Client: The target is a WXG100 family type VII secretion target from Mycobacteriaceae.

Target sequence: MTVLHARFSEMIAAAERLIQGSEAVKSRYGSTKTDVEQLLQGSWKGIAPEVHTELWEDWDEGFELVQTAMTEMAMKIIAAAKDFRRASSEL

Starting minibinder: SKKDEEKLKDLFKTSREAKREQKKLKKLAKKLSALASANRRKIAKLIAKAKADDDDDDAKDLKRLLRLIRELDEIVAEISEAIDDAEEVLTKV

Modelled complex:
């Protein structure tokens, strides 16, 4: 295995970690959000819906943007890795 | 050669795009961390209010909610580690 082939593999592995990480993070966030919603629904007091709204609007938006950006970054790294491989095969 | 110039031009373009995306993701992660801090402060105020009103049930539920929010902090830390790993790989290109 050449040094150039090893670098390509490192770039692909980093992209795969971002994709797998995004999926794992999405699953954990979804599970945590479900736990919070069950907690708030178990309390029918007037304060629970207000707390839910104040907590999740900013988080949902921010979290979705981060998950999208992680996937986009992974795709950009893969594209760069393919270009790196092509350039390296001529060198 | 013209063929080699095109391949290098493509590599520079995709490398710059990947680095630009990494910087964007890093800024978004910082914004998410700031939102977590703001939300923790809001919950702390609600806990203090529930205690002042002698509402033990609300204070207990809010403390459980705060614990769940701290789990989200761990998720942000994992995202930050993944971003740093990708940055390290990109600096080698």
């Amino acid at each position: 295995m050449t040094v150039l082939h090893a670098r390509f593999s490192e770039m692909i592995a980093a992209a795969e970690r971002l994709i797998q990480g995004s999926e794992a993070v999405k699953s954990r966030y979804g599970s945590t959000k479900t736990d919070v919603e069950q907690l708030l629904q178990g309390s029918w007091k007037g304060i629970a819906p207000e707390v839910h709204t104040e907590l999740w609007e900013d988080w949902d938006e921010g979290f979705e943007l981060v998950q999208t950006a992680m996937t986009e970054m992974a795709m950009k790294i893969i594209a760069a890795a393919k270009d790196f491989r092509r350039a390296s095969s001529e060198l | 050669s013209k063929k080699d110039e095109e391949k290098l031009k493509d590599l520079f373009k995709t490398s710059r795009e990947a680095k630009r995306e990494q910087k964007k993701l890093k800024k978004l992660a910082k914004k998410l961390s700031a939102l977590a801090s703001a939300n923790r402060r809001k919950i702390a105020k609600l806990i203090a209010k529930a205690k002042a009103d002698d509402d033990d049930d609300d204070a207990k539920d809010l403390k459980r909610l705060l614990r769940l929010i701290r789990e989200l902090d761990e998720i942000v830390a994992e995202i930050s580690e993944a971003i740093d790993d990708a940055e390290e790989v990109l600096t080698k290109v």

Consultant: Every structure and binding outcome here is computed, not measured.

Client: The first trial is Leu8→Tyr. I claim this variant and the starting design bind about equally. True or false?

Consultant: True, as predicted. The binder's Leu8 only grazes the target's Ala87. Tyrosine rests against it more fully, but that small contact seems to add little, so leucine stays.

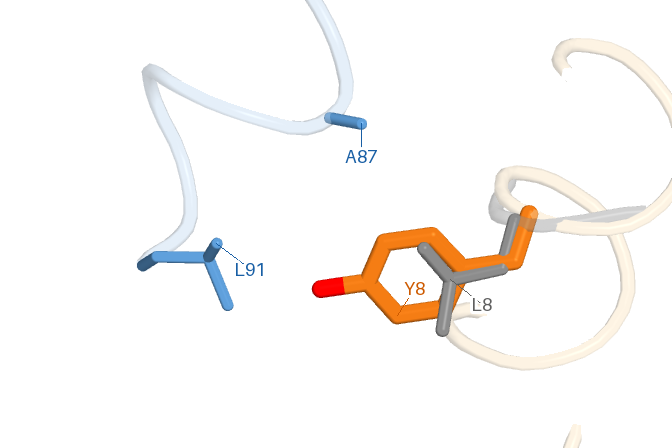
Leu8→Tyr near the target's Ala87 and Leu91, with the old side chain gray, the new one orange and target residues blue. The close-ups each come from a single predicted structure, whose polar contacts are dashed; only those that persist from model to model count as bonds in the text.

Client: Can you tell me whether Ala18→Trp with Ile75→Met makes a weaker binder?

Consultant: Not weaker, just equivalent in the model. In the binder's first helix, tryptophan reaches beyond the target's Lys76 to Met73 and Ile77. In the second, methionine keeps the target's Val25, Arg28 and Tyr29 and adds Phe63. The wider contact brings no clear gain, and neither mutation is kept.

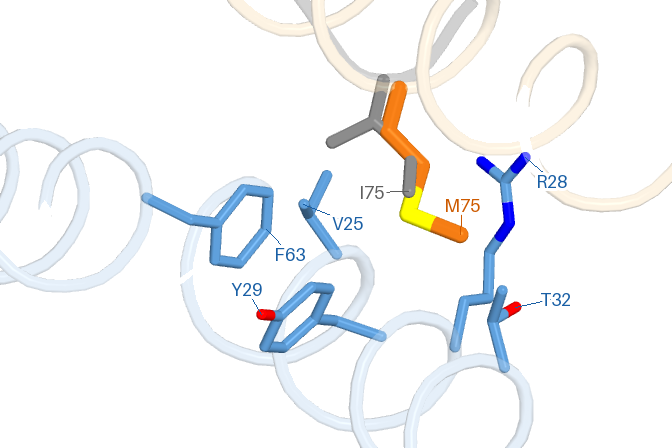
Ile75→Met with the target's Val25, Arg28, Tyr29, Thr32 and Phe63.

Client: Good or bad for binding: Gln22→Trp?

Consultant: Neither, by prediction. Both side chains lie against the target's Met73, so the large ring finds no new partner. Glutamine stays.

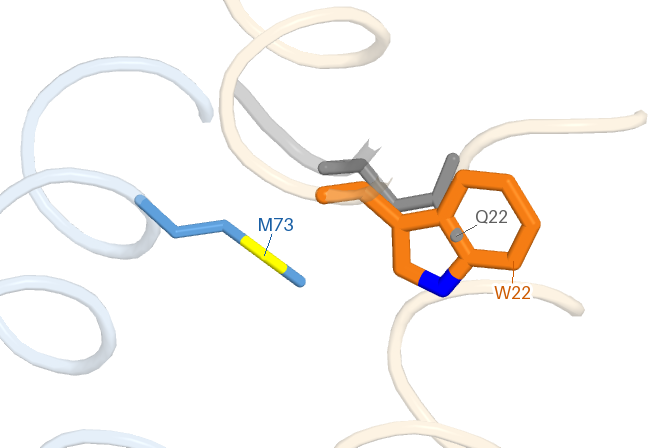
Gln22→Trp beside the target's Met73.

Client: How does Lys7→Ala with Ala18→Ser change affinity?

Consultant: The predicted affinity hardly moves. Alanine at binder position 7 still touches the target's Ala87 but loses the salt bridge to Glu90, while serine at 18 hydrogen-bonds to the backbone of the target's Lys76. These effects may cancel, or both may be minor. Neither mutation is kept.

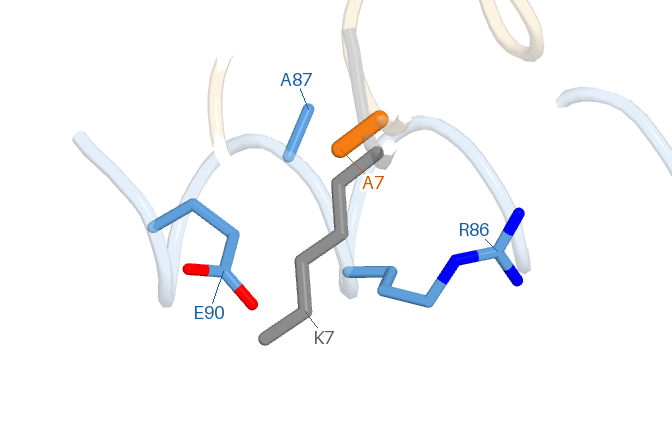
Lys7→Ala near the target's Arg86, Ala87 and Glu90.

Client: Does Glu21→Lys weaken binding?

Consultant: No, modelled binding looks unaffected. The binder's Glu21 lies against the target's Met73 and the like-charged Glu72. Lysine forms a salt bridge with Glu72 and touches Met73 and Lys76, whose positive charge may offset the benefit. Glutamate stays.

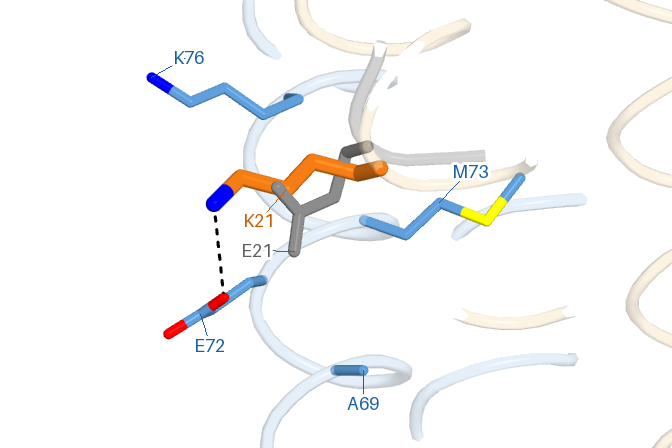
Glu21→Lys among the target's Ala69, Glu72, Met73 and Lys76.

Client: Is binding worse or better with Lys2→Ile and Thr14→Lys?

Consultant: Better, the prediction says, and this becomes the best design so far. Binder position 2 has no lasting target contact either way. At 14, lysine keeps threonine's packing against the target's Ala79 and Ala80 and replaces a hydrogen bond to Asp83 with a salt bridge. A long hydrocarbon stem with a positive tip plausibly suits that patch, though the pair leaves the credit uncertain.

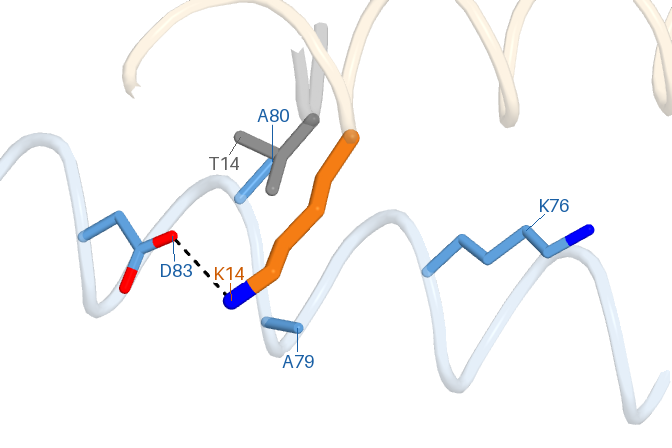
Thr14→Lys with the target's Lys76, Ala79, Ala80 and Asp83.

Client: I claim a variant with Asn39→Asp and Leu72→Ile binds about as well as the best design so far. True or false?

Consultant: True, they are predicted to be about equal. Aspartate at binder position 39 stays against the target's Leu55 and gains a hydrogen bond to Trp59. Isoleucine at 72 keeps the target's Trp59 but exchanges Tyr29 and Thr32 for Phe63. It looks like an even trade, and neither is kept.

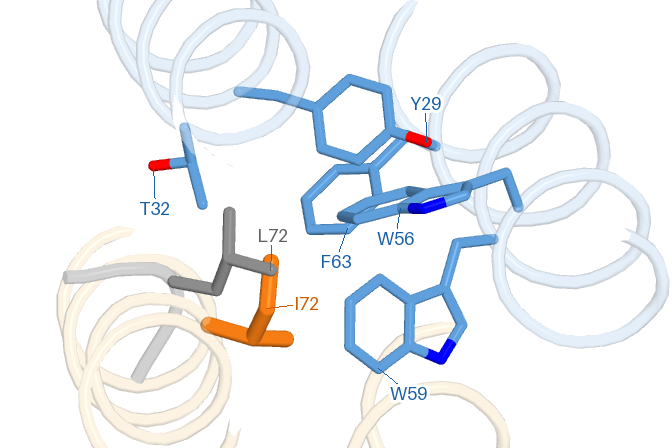
Leu72→Ile among the target's Tyr29, Thr32, Trp56, Trp59 and Phe63.

Client: Would Glu78→Gln make this a weaker binder?

Consultant: Stronger, in fact, according to the model. The binder's Glu78, in the second helix, forms a salt bridge with the target's Arg28. Glutamine hydrogen-bonds to that arginine and also settles against Val25. A neutral amide may be easier to place beside a hydrophobic residue, and the binder's Glu74 still offers Arg28 a negative partner. This is now the best design so far.

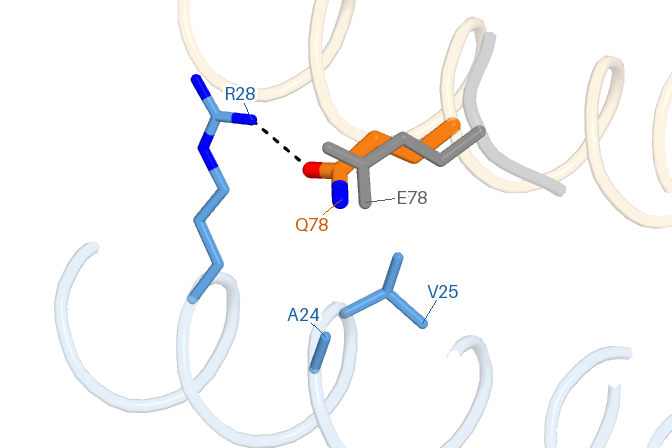
Glu78→Gln near the target's Ala24, Val25 and Arg28.

Client: Is Leu35→Ile good or bad for binding?

Consultant: Bad, as computed, so leucine stays. Both residues touch the target's Asp58 and Trp59, so the direct contacts don't explain it. Elsewhere, the binder's Leu65, Ile69 and Glu74 lose packing against the target's Leu39, Trp56 and Arg28, respectively, though the binder's Leu46 gains a contact. Isoleucine branches close to the backbone and may shift how the helices sit.

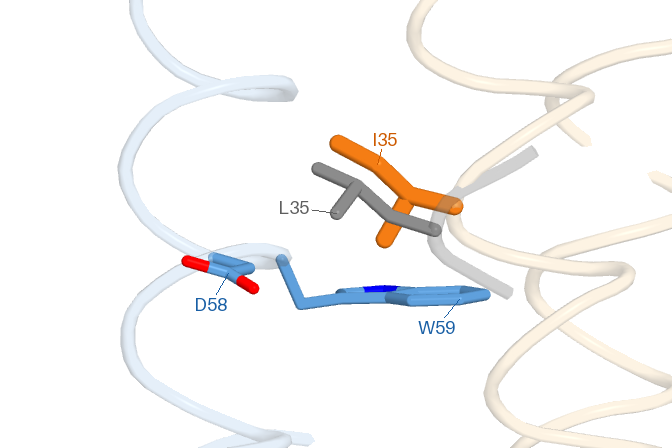
Leu35→Ile beside the target's Asp58 and Trp59.

Client: What do Glu21→Leu and Asn39→Trp together do to affinity?

Consultant: They raise the predicted affinity, and both join the best design so far. Leucine at binder position 21 covers the target's Glu72 and Met73 without glutamate's charge repulsion. At 39, asparagine touches only the target's Leu55, whereas tryptophan lies against His52, Leu55 and Trp56 and hydrogen-bonds to His52. Its broad ring seems suited to that largely aromatic patch. Neither mutation is tested alone, though the earlier tie with lysine at 21 suggests that removing the negative charge is not enough.

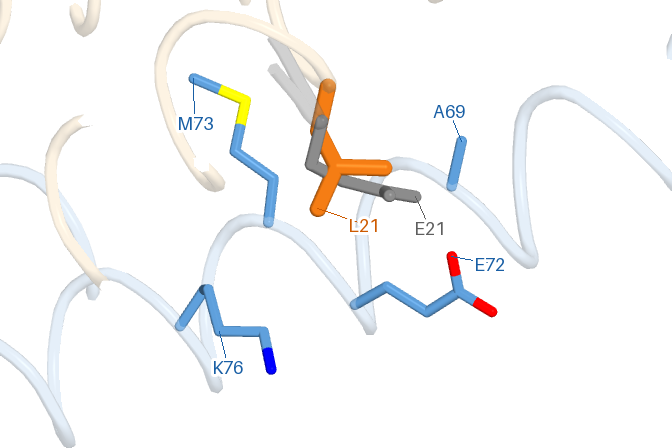
Glu21→Leu with the target's Ala69, Glu72, Met73 and Lys76.

Client: Do Ser1→Asn and Asp61→Lys weaken binding?

Consultant: No, predicted binding holds level. The binder's first residue stays clear of the target. Its Asp61 touches Trp44 in a target loop and hydrogen-bonds to the backbone of Lys45 and Gly46. Lysine keeps Trp44, reaches the target's Leu39 and bonds to the backbone of Ser43 instead. The binder's Asp58 takes over the former bonds, which may compensate. Neither mutation is kept.

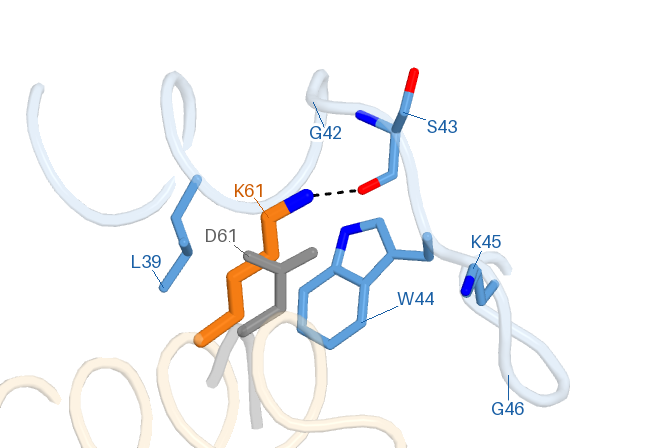
Asp61→Lys near the target's Leu39, Ser43, Trp44, Lys45 and Gly46.

Client: Worse or better with Leu11→Thr and Lys92→Ile?

Consultant: Neither; expected binding is unchanged. Threonine at binder position 11 keeps the target's Asp83 and Phe84 but loses Ala87. Isoleucine at 92 rests against the target's Arg7, giving up a backbone hydrogen bond there and a salt bridge to Glu10. This end of the interface seems tolerant, and both originals stay.

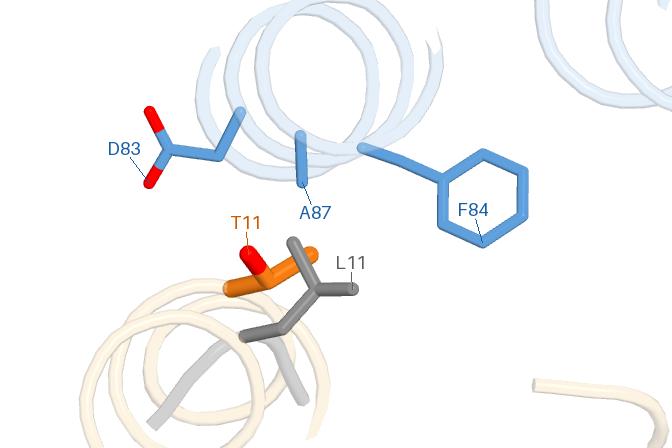
Leu11→Thr with the target's Asp83, Phe84 and Ala87.

Client: True or false: Leu11→Met binds about as well as the best design so far?

Consultant: True in the model. Methionine keeps the target's Asp83 and Phe84 and swaps Ala87 for Ala80, while the binder's Phe12 and Val93 lose touch with Phe84. One hydrophobic side chain apparently serves as well as the other, and leucine stays.

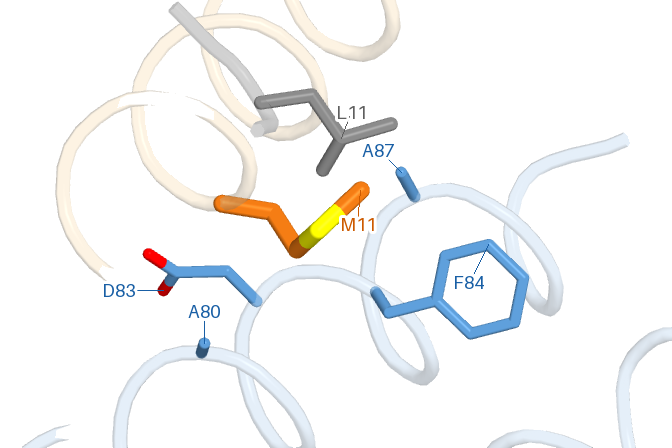
Leu11→Met among the target's Ala80, Asp83, Phe84 and Ala87.

Client: Can you tell me whether Lys7→Gly together with Leu11→Met gives a weaker binder?

Consultant: It is predicted to be equivalent. Methionine makes the same contacts as before. The binder's Lys7 by now has no persistent partner, and glycine merely brushes the target's Asp83 and Ala87, so there seems little to lose. The pair is set aside.

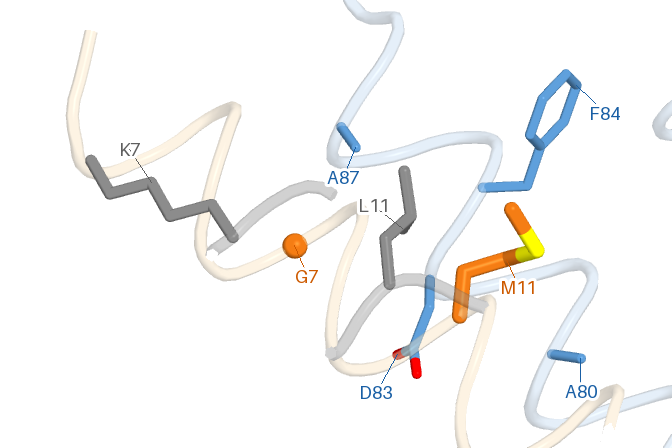
Leu11→Met and Lys7→Gly near the target's Ala80, Asp83, Phe84 and Ala87.

Client: Asp10→Ala: good or bad?

Consultant: Neither, as modelled. Neither side chain at binder position 10 makes a stable target contact, which fits the result. Aspartate stays.

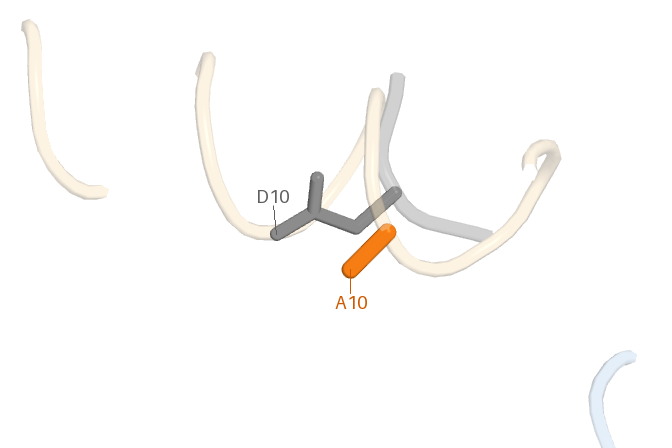
Asp10→Ala, with no target residue near enough to draw.

Client: How does Lys14→Ser with Glu17→Leu change affinity?

Consultant: The prediction leaves it about unchanged. Serine at binder position 14 still touches the target's Ala79 and Ala80, but meets Asp83 with a hydrogen bond instead of a salt bridge. Leucine at 17 rests on the target's Lys76, losing glutamate's salt bridge. Neither is kept, but the tie cautions against crediting the earlier gain to Lys14's charge alone.

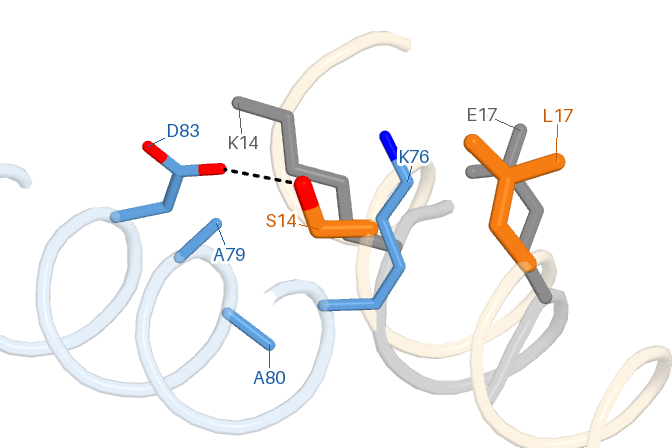
Lys14→Ser and Glu17→Leu with the target's Lys76, Ala79, Ala80 and Asp83.

Client: Which design is best overall?

Consultant: The one carrying Lys2→Ile, Thr14→Lys, Glu21→Leu, Asn39→Trp and Glu78→Gln. It is predicted to bind far better than the start, with a confidently modelled interface.

Final sequence: SIKDEEKLKDLFKKSREAKRLQKKLKKLAKKLSALASAWRRKIAKLIAKAKADDDDDDAKDLKRLLRLIRELDEIVAQISEAIDDAEEVLTKV

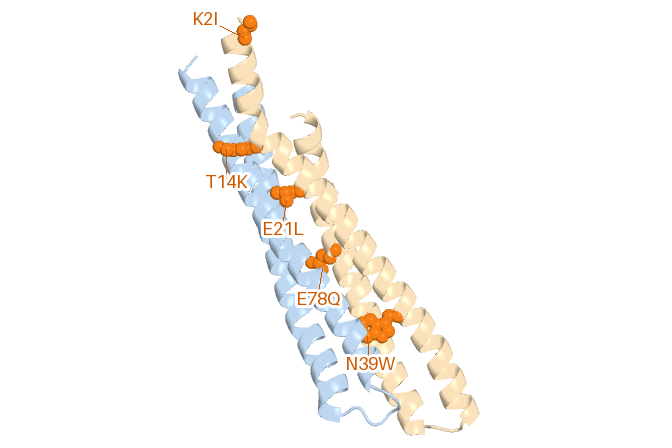
The whole final complex, with the target pale blue, the binder pale orange and side chains that differ from the start as orange spheres.

Client: What does this target want from a binder?

Consultant: The predictions favor two helices with a long hydrophobic face. Binder Leu25, Leu28, Leu32, Leu35, Leu72, Ile75 and Ile79 cover the target's Val25, Tyr29, Trp59, Phe63, Val66 and Met70, while binder Leu65 and Leu68 reach the target's Val36, Leu39 and Trp44. Most of these go unmutated, so their importance is inferred from contacts.

The favored additions, which arrive together, are a large aromatic at binder position 39, against the target's His52, Leu55 and Trp56, and leucine at 21, against Met73. Along the edges, the predictions favor side chains that both pack and make polar contacts: glutamine at binder position 78 by the target's Val25 and Arg28, and, less certainly, lysine at 14 by Asp83.

They argue against isoleucine at binder position 35, and against assuming that a salt bridge is always best. Extra bulk at 8, 18 or 22 brings no predicted gain in the variants tried, and positions 7, 10 and 11 appear forgiving.